# Design review: a minibinder against a Roseivirga protein

The binder covers a surface made mostly of β-strands and a few loop residues, where aliphatic and aromatic side chains lie among charged and polar groups. This surface belongs to a Fibrobacter succinogenes major paralogous domain-containing protein from Roseivirga.

Target sequence: MKIRQILFALAFITPLMTLPIKGFFNSPEEFVMLSPEVNNNWTAGDDWVDWRNGMTYSTQEFEGVVWMTANFMGNSKQMSYKEAEIAAPEGWRIPTIEEWNKLLEKTGFSSDPNRVIPDDYYLFKFESEGYHDPLMGKIGVNQVGFFWTKSSDNEIGNYISIPNRELSYKHGKISSIAKMAVRYVKD

Starting minibinder, 66 residues: MYEELRLFFSEEEIEEMKKIKGFEEFAKKFALRIKNPNDFDIEKVKPDIKQKLKKIIKELKEKDKQ

This is the structural model for those sequences.
Amino acid sequence: MKIRQILFALAFITPLMTLPIKGFFNSPEEFVMLSPEVNNNWTAGDDWVDWRNGMTYSTQEFEGVVWMTANFMGNSKQMSYKEAEIAAPEGWRIPTIEEWNKLLEKTGFSSDPNRVIPDDYYLFKFESEGYHDPLMGKIGVNQVGFFWTKSSDNEIGNYISIPNRELSYKHGKISSIAKMAVRYVKD
Amino acid sequence: MYEELRLFFSEEEIEEMKKIKGFEEFAKKFALRIKNPNDFDIEKVKPDIKQKLKKIIKELKEKDKQ
């Protein structure tokens, strides 16, 4: 009785601070997971941990390339092209348009209306987050997912767009200062 | 410079907008967002962009009256 009540009382007396509850979840092993060693013995298909912020990503190998199966979650979910290049964890990179094409074809995106949707489609969550423009604000939220693809021009970024609830996609180019999602890949 | 705005507005609308103080600077900033209109596939988000542009232009016009 007293220990559970004490933990409850401590949570609201100290303004905060040092979290006694956090102490229960922050074993020495958890603190070590905030370093590159957290990925020791990692192999494709395992969850991968971004030691810089503790974010964890499920991964899936397609066609010799390992994909994060969800959008990158760094300091910002949507980044300019340059920000996305810099934010890539060590050993990860922005996918090429060809890599995106292969992934989308494998996960059931096609012009064939009679195709069978592969089970792999549900492993990837192609979220329709739109993009952000510093002048116009958020564009296309809940309407279209936008994802950076490898680009070589400092002013123009290449992207894939995936309309919500459609098994279709398009390629496009936009100012590289637009902010959108990225999914990294690893060789 | 105004070619990118023609995706959303008629030439006649743009000629009227040119009378607004600050419209030229806004148009330059917008053109930097869409470097090549033929490569930008905006069909699904075009109404959303147009609405945002209308709001900005209205705000510019209201400032011009002050």
């Amino acid at each position: 009785m007293k220990i559970r009540q004490i933990l409850f009382a401590l949570a609201f007396i100290t303004p905060l601070m040092t979290l006694p509850i956090k102490g229960f979840f922050n074993s020495p092993e958890e603190f070590v997971m905030l370093s590159p060693e957290v990925n020791n013995n990692w192999t494709a298909g395992d969850d991968w941990v971004d030691w810089r912020n503790g974010m964890t990503y499920s991964t899936q190998e397609f066609e010799g390339v390992v994909w994060m199966t969800a959008n990158f979650m760094g300091n910002s979910k949507q980044m300019s092209y340059k920000e996305a290049e810099i934010a890539a964890p060590e050993g990860w990179r922005i996918p090429t348009i060809e890599e995106w094409n292969k992934l989308l074809e494998k996960t059931g995106f096609s012009s064939d209306p009679n195709r069978v949707i592969p089970d792999d489609y549900y492993l990837f969550k192609f979220e329709s987050e739109g993009y952000h423009d510093p002048l116009m604000g958020k564009i296309g939220v809940n309407q279209v997912g936008f994802f950076w693809t490898k680009s070589s021009d400092n002013e123009i970024g290449n992207y894939i767009s995936i309309p919500n609830r459609e098994l279709s996609y398009k390629h496009g180019k936009i100012s590289s200062i637009a902010k959108m999602a990225v999914r990294y890949v690893k060789d | 410079m105004y070619e990118e705005l023609r995706l959303f507005f008629s030439e006649e609308e743009i000629e009227e907008m040119k009378k607004i103080k600050g419209f030229e600077e806004f148009a330059k900033k917008f053109a930097l967002r869409i470097k090549n209109p033929n490569d930008f596939d905006i069909e699904k988000v075009k109404p959303d962009i147009k609405q945002k542009l209308k709001k900005i232009i209205k705000e510019l016009k209201e400032k011009d009256k002050q």

Every structure and outcome here comes from computation, and none has been measured in an experiment.

## Design 1: F40E + I56L

Against the starting design, the F40E + I56L variant loses on predicted affinity. Both positions lie in binder helix 4, where Phe40 grazes target Tyr131, Tyr159 and Ile174, and Ile56 rests against target Leu135 and Met136. A carboxylate may suit the hydrophobic neighbors of position 40 poorly, but the variant has no reliable pose and neither mutation is isolated. Both are dropped.

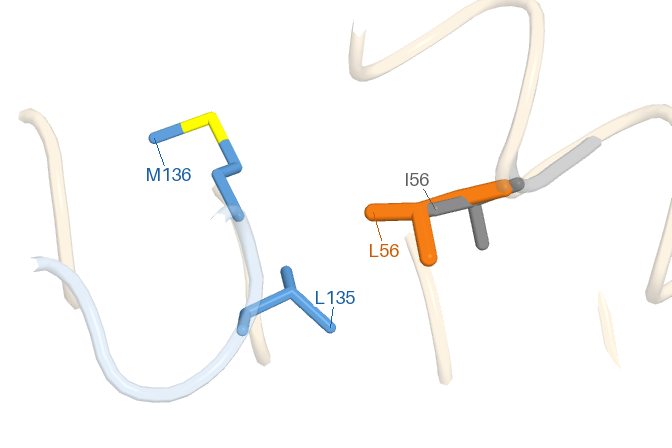
I56L beside target Leu135 and Met136, with the old side chain gray, the new one orange and target residues blue. In every panel, a dashed line is a polar contact in that particular model; the text goes by what most predictions agree on, which may be fewer bonds.

## Design 2: F26A + R33A

With F26A + R33A, affinity will probably decrease sharply. In binder helix 3, Phe26 touches target Leu135, while Arg33 lies along Leu135 and Ile177, forms a salt bridge with Asp133 and bonds backbone to backbone with Ser175. The variant cannot be placed confidently. The alanines presumably leave too much of this patch uncovered, and the starting design stays.

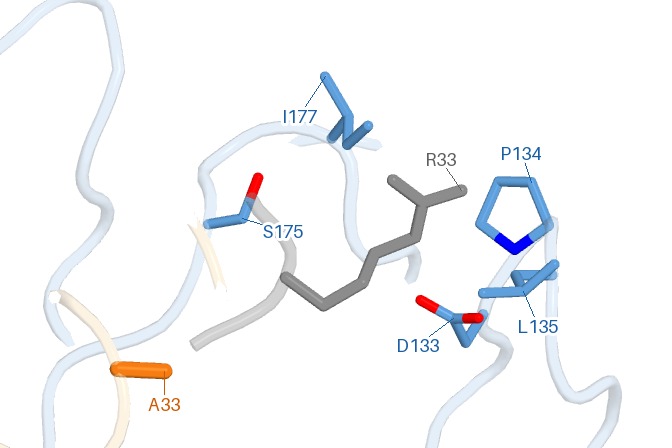
R33A, overlaid on the earlier pose, near target Asp133, Leu135, Ser175 and Ile177.

## Design 3: L32Y + R33I

L32Y + R33I makes binding drop steeply, per the model. Binder Leu32, in helix 3, only brushes target Ser175, and tyrosine adds bulk there. Isoleucine at 33 cannot replace arginine's polar contact with target Asp133. Either change could be responsible, and the uncertain pose does not separate them. Neither is kept.

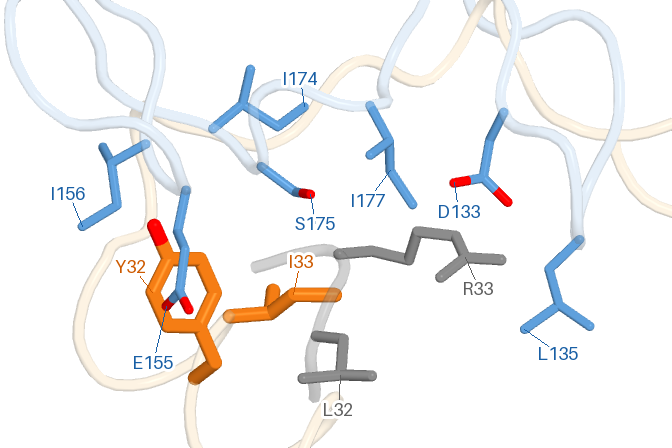
L32Y + R33I, overlaid on the earlier pose, near target Asp133, Ile156, Ser175 and Ile177.

## Design 4: D48P

The D48P variant loses heavily to the starting design on predicted affinity. Binder Asp48, in helix 4, hydrogen bonds to the backbone of Gly140 in a target loop. Proline has no polar side chain and tends to break helices, so it probably costs both that bond and local structure. No dependable pose emerges, and Asp48 stays.

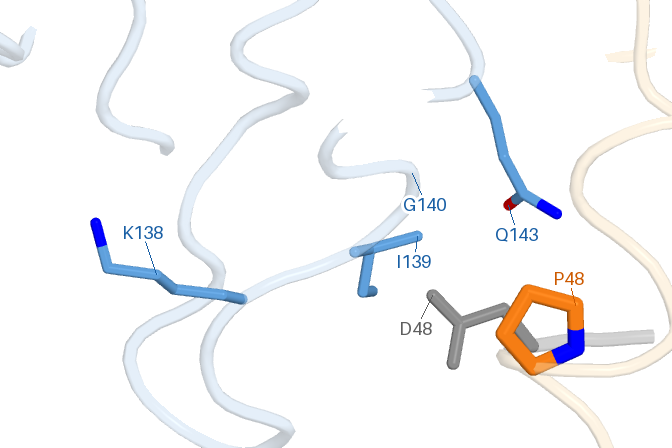
D48P beside target Lys138, Ile139, Gly140 and Gln143.

## Design 5: D41E

With D41E, affinity will probably stay put. Binder Asp41, in helix 4, contacts target Lys170. The longer glutamate also reaches target Tyr159 and hydrogen bonds to Ser161, yet the added contacts bring no clear benefit. The starting design remains the best design so far.

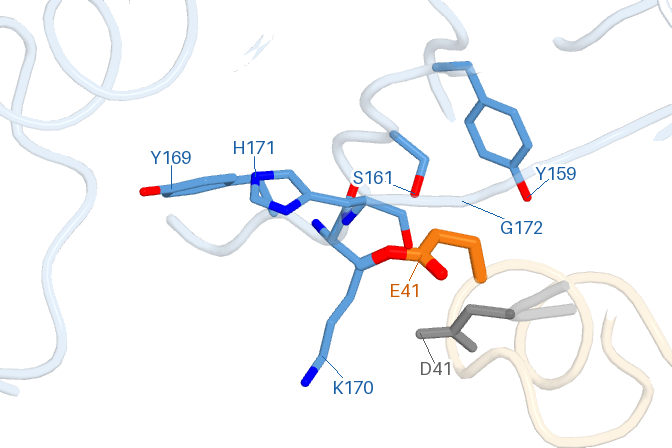
D41E beside target Tyr159, Ser161 and Lys170.

## Design 6: R33S + K44I

R33S + K44I makes modelled binding rise. Binder Ser33 trades the salt bridge to target Asp133 for a hydrogen bond and keeps the backbone bond to Ser175, but no longer touches Leu135 or Ile177. In helix 4, Ile44 gives up lysine's salt bridge to target Glu166 while staying against Val144 and Pro163. Binder Ile56 loses contact with target Met136.

A branched hydrocarbon plausibly suits the valine and proline better than lysine does, although the credit cannot be divided. Both mutations are carried forward.

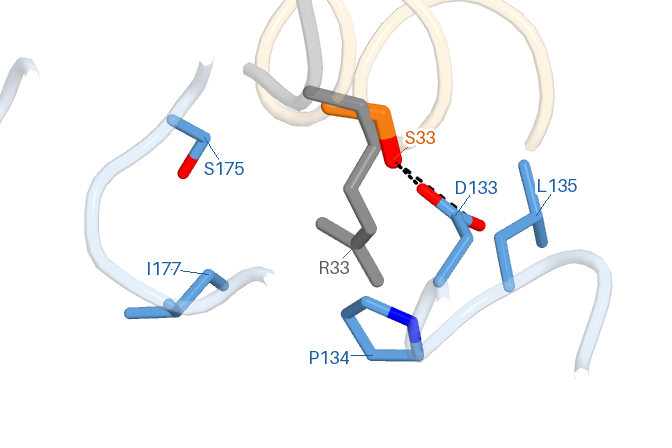
R33S beside target Asp133, Leu135, Ser175 and Ile177.

## Design 7: K52L

Against the best design so far, K52L loses badly on computed affinity. Binder Lys52, in helix 4, lays its hydrocarbon stem against target Met136 and Ile139 and hydrogen bonds to the backbone of Lys138. Leucine offers only the hydrocarbon, which suggests that lysine's reach and polar tip matter. The variant's placement is uncertain, and Lys52 stays.

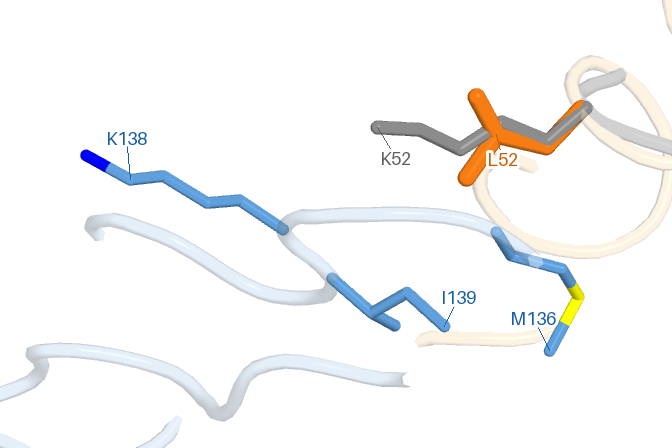
K52L beside target Met136, Lys138 and Ile139.

## Design 8: D41E + I49E

With D41E + I49E, affinity is expected to fall greatly. Binder Asp41 now hydrogen bonds to target Ser161 and touches Lys170, while Ile49, further along helix 4, sits against target Met136 and Ile139. A charge on that greasy patch is likely costly, but D41E may contribute too, and there is no trustworthy pose to inspect. The pair is dropped.

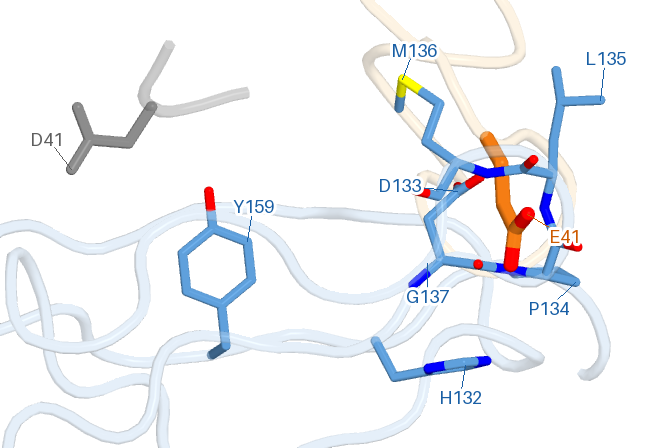
D41E, overlaid on the earlier pose, with target residues including Asp133, Leu135, Met136 and Tyr159.

## Design 9: D39E

After D39E, binding drops, per the model. Binder Asp39, at the start of helix 4, lies against target Lys173, and their backbones hydrogen bond. Glu39 only skims target His171, Gly172 and Lys173. Binder Lys35 also loses its salt bridge to target Glu155, and binder Ile56 its contact with Leu135. Aspartate often stabilizes the start of a helix, so it may position this backbone better. It is retained.

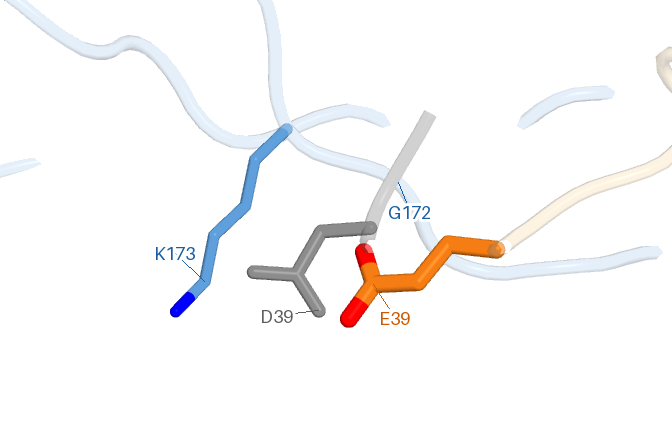
D39E beside target Gly172 and Lys173.

## Design 10: D41E

Added alone to the R33S + K44I design, D41E loses by a wide margin on predicted affinity. The extra methylene may disturb binder Asp41's fit with target Ser161 and Lys170, though no reliable pose confirms it. A mutation that is neutral in the starting design is thus rejected here, and the loss in design 8 cannot be pinned on I49E.

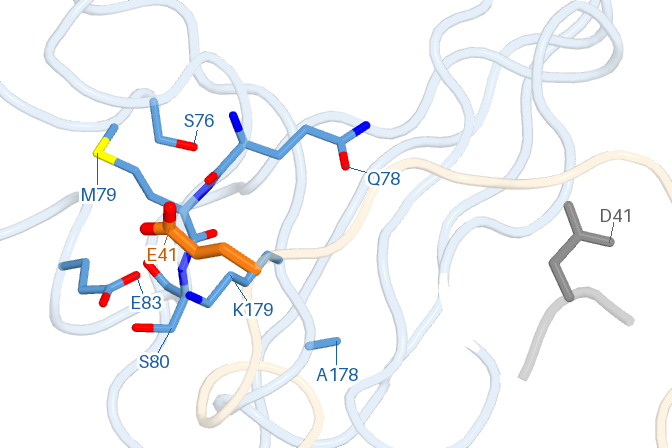
D41E, overlaid on the earlier pose, with target residues including Ser76, Gln78, Met79 and Lys179.

## Design 11: D48E + I56L

With D48E + I56L, affinity will probably increase. Binder Glu48 keeps the hydrogen bond to the target's Gly140 backbone and now also leans on Ile139. Leu56 touches target Leu135 as isoleucine does, and binder Lys52 gains a hydrogen bond to the backbone of target Met136. The longer acid may seat helix 4 more snugly, but neither mutation is tested alone. Both join the best design so far.

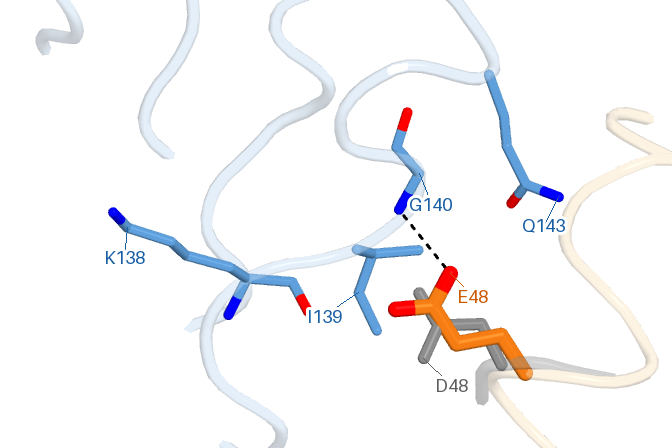
D48E beside target Lys138, Ile139, Gly140 and Gln143.

## Design 12: S33N + E48I

S33N + E48I sends modelled binding sharply down. Binder Asn33 preserves the hydrogen bond to target Asp133 and adds contact with Pro134. Ile48, however, loses the bond to target Gly140 and scarcely reaches Ile139. Binder Lys52 loses its bond to target Met136 and Leu56 leaves target Leu135, although binder Val45 gains contact with Phe146. The pattern suggests that helix 4 has lost a polar anchor, without clearing S33N. Neither is kept.

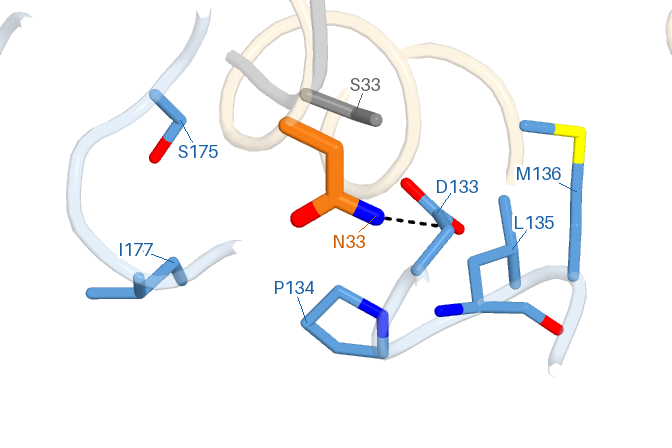
S33N beside target Asp133, Pro134, Leu135 and Ser175.

## Design 13: D41E

Against the best design so far, now carrying D48E + I56L, the D41E variant loses heavily on predicted affinity. Binder Asp41 makes only glancing contact with target Tyr159, Lys170 and His171 here, and the glutamate variant cannot be placed reliably. These contacts do not explain so large a loss. Asp41 stays.

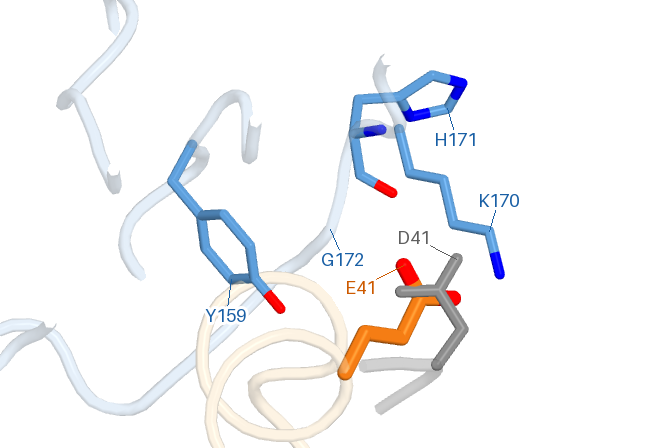
D41E, overlaid on the earlier pose, near target Tyr159, Lys170 and His171.

## Design 14: P37M

With P37M, affinity is expected to increase greatly. Binder Pro37, in the loop between helices 3 and 4, has no consistent target contact. Met37 nestles against target Tyr131, Phe146 and Ile174, and both it and binder Asn36 form backbone hydrogen bonds with target Lys173. Binder Asn38 gains a bond from its backbone to target Tyr159 and touches Lys170, while binder Lys35 gives up target Glu155, Ile156 and Ser175.

Flexible, nonpolar methionine suits an aromatic patch, and replacing proline frees a backbone NH. Together these probably let the loop pair with the target strand. P37M is carried forward.

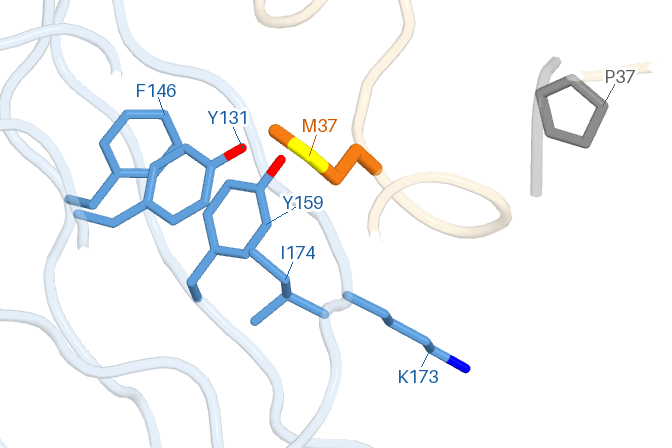
P37M, with the old binder overlaid on the new pose, near target Tyr131, Phe146, Lys173 and Ile174.

## Design 15: N38L

After N38L, binding drops steeply, per the model. Besides its contacts with target Tyr159 and Lys170, Asn38 in the binder loop hydrogen bonds to the backbone of target His171. Leu38 makes no lasting contact. Binder Asn36 also loses its bond to target Lys173, and Met37 its contact with target Ile174. Asparagine's amide appears to help hold the whole loop down, and it is retained.

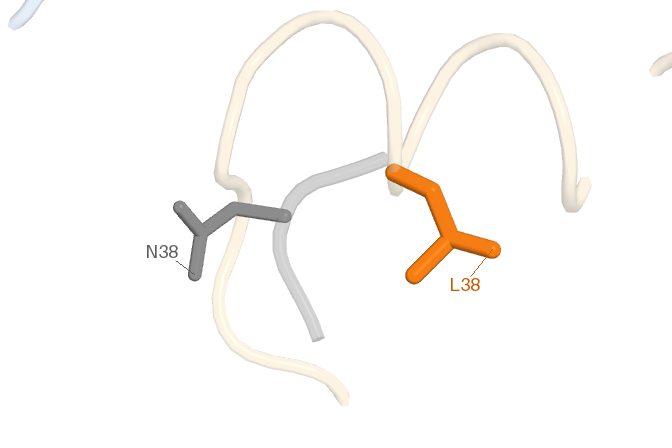
N38L, with the old binder overlaid on the new pose and no target residue near enough to draw.

## Design 16: D41E

Against the best design so far, now including P37M, D41E loses substantially on computed affinity. Like Asp41, binder Glu41 touches target Phe146 and hydrogen bonds to Tyr159 and Ser161. The losses lie in the binder loop: Asn36 and Met37 give up their backbone bonds to target Lys173, and Asn38 its bond to Tyr159. A longer side chain holding the same partners probably pushes the loop away. Asp41 stays.

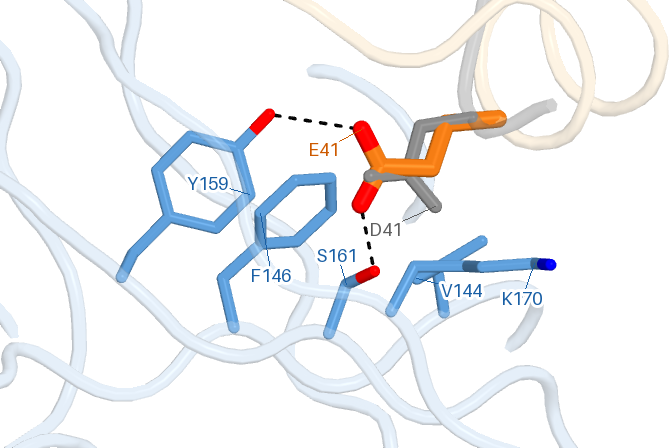
D41E beside target Phe146, Tyr159, Ser161 and Lys170.

## The final design: R33S + P37M + K44I + D48E + I56L

Design 14 is the best overall. It is predicted to bind far better than the starting design, and its interface is modelled with confidence.

Final sequence: MYEELRLFFSEEEIEEMKKIKGFEEFAKKFALSIKNMNDFDIEIVKPEIKQKLKKLIKELKEKDKQ

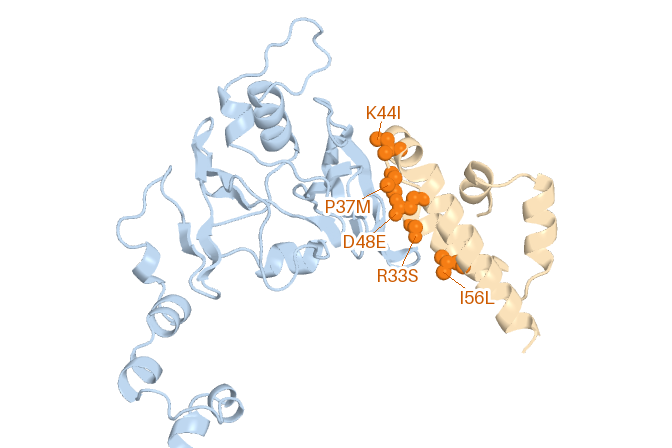
The whole final complex, with the target pale blue, the binder pale orange and side chains that differ from the start as orange spheres.

## What this target wants from a binder

The predictions favor nonpolar side chains over the target's hydrophobic patches. Binder Met37 against target Tyr131, Phe146 and Ile174 is the only gain traced to a single mutation. Binder Phe26, Phe30, Val45, Ile49 and Leu56 cover target Leu135, Met136 and Ile139, while binder Ile44 covers Val144 and Pro163.

They also favor polar side chains that reach the target's backbone: binder Asn38 to His171, Glu48 to Gly140, and Lys52 to Met136 and Lys138. The binder loop at 36 and 37 is best left free to pair with target Lys173. At binder position 33, a small serine can satisfy target Asp133, and at 41 a short aspartate fits target Tyr159 and Ser161.

The predictions argue against proline at binder positions 37 and 48, and against replacing the polar anchors at 38, 52 and probably 48 with hydrocarbons. They also disfavor lengthening Asp39 or Asp41 to glutamate. D41E is neutral at first and costly in every improved design, so even a conservative mutation needs rechecking whenever the rest of the binder changes.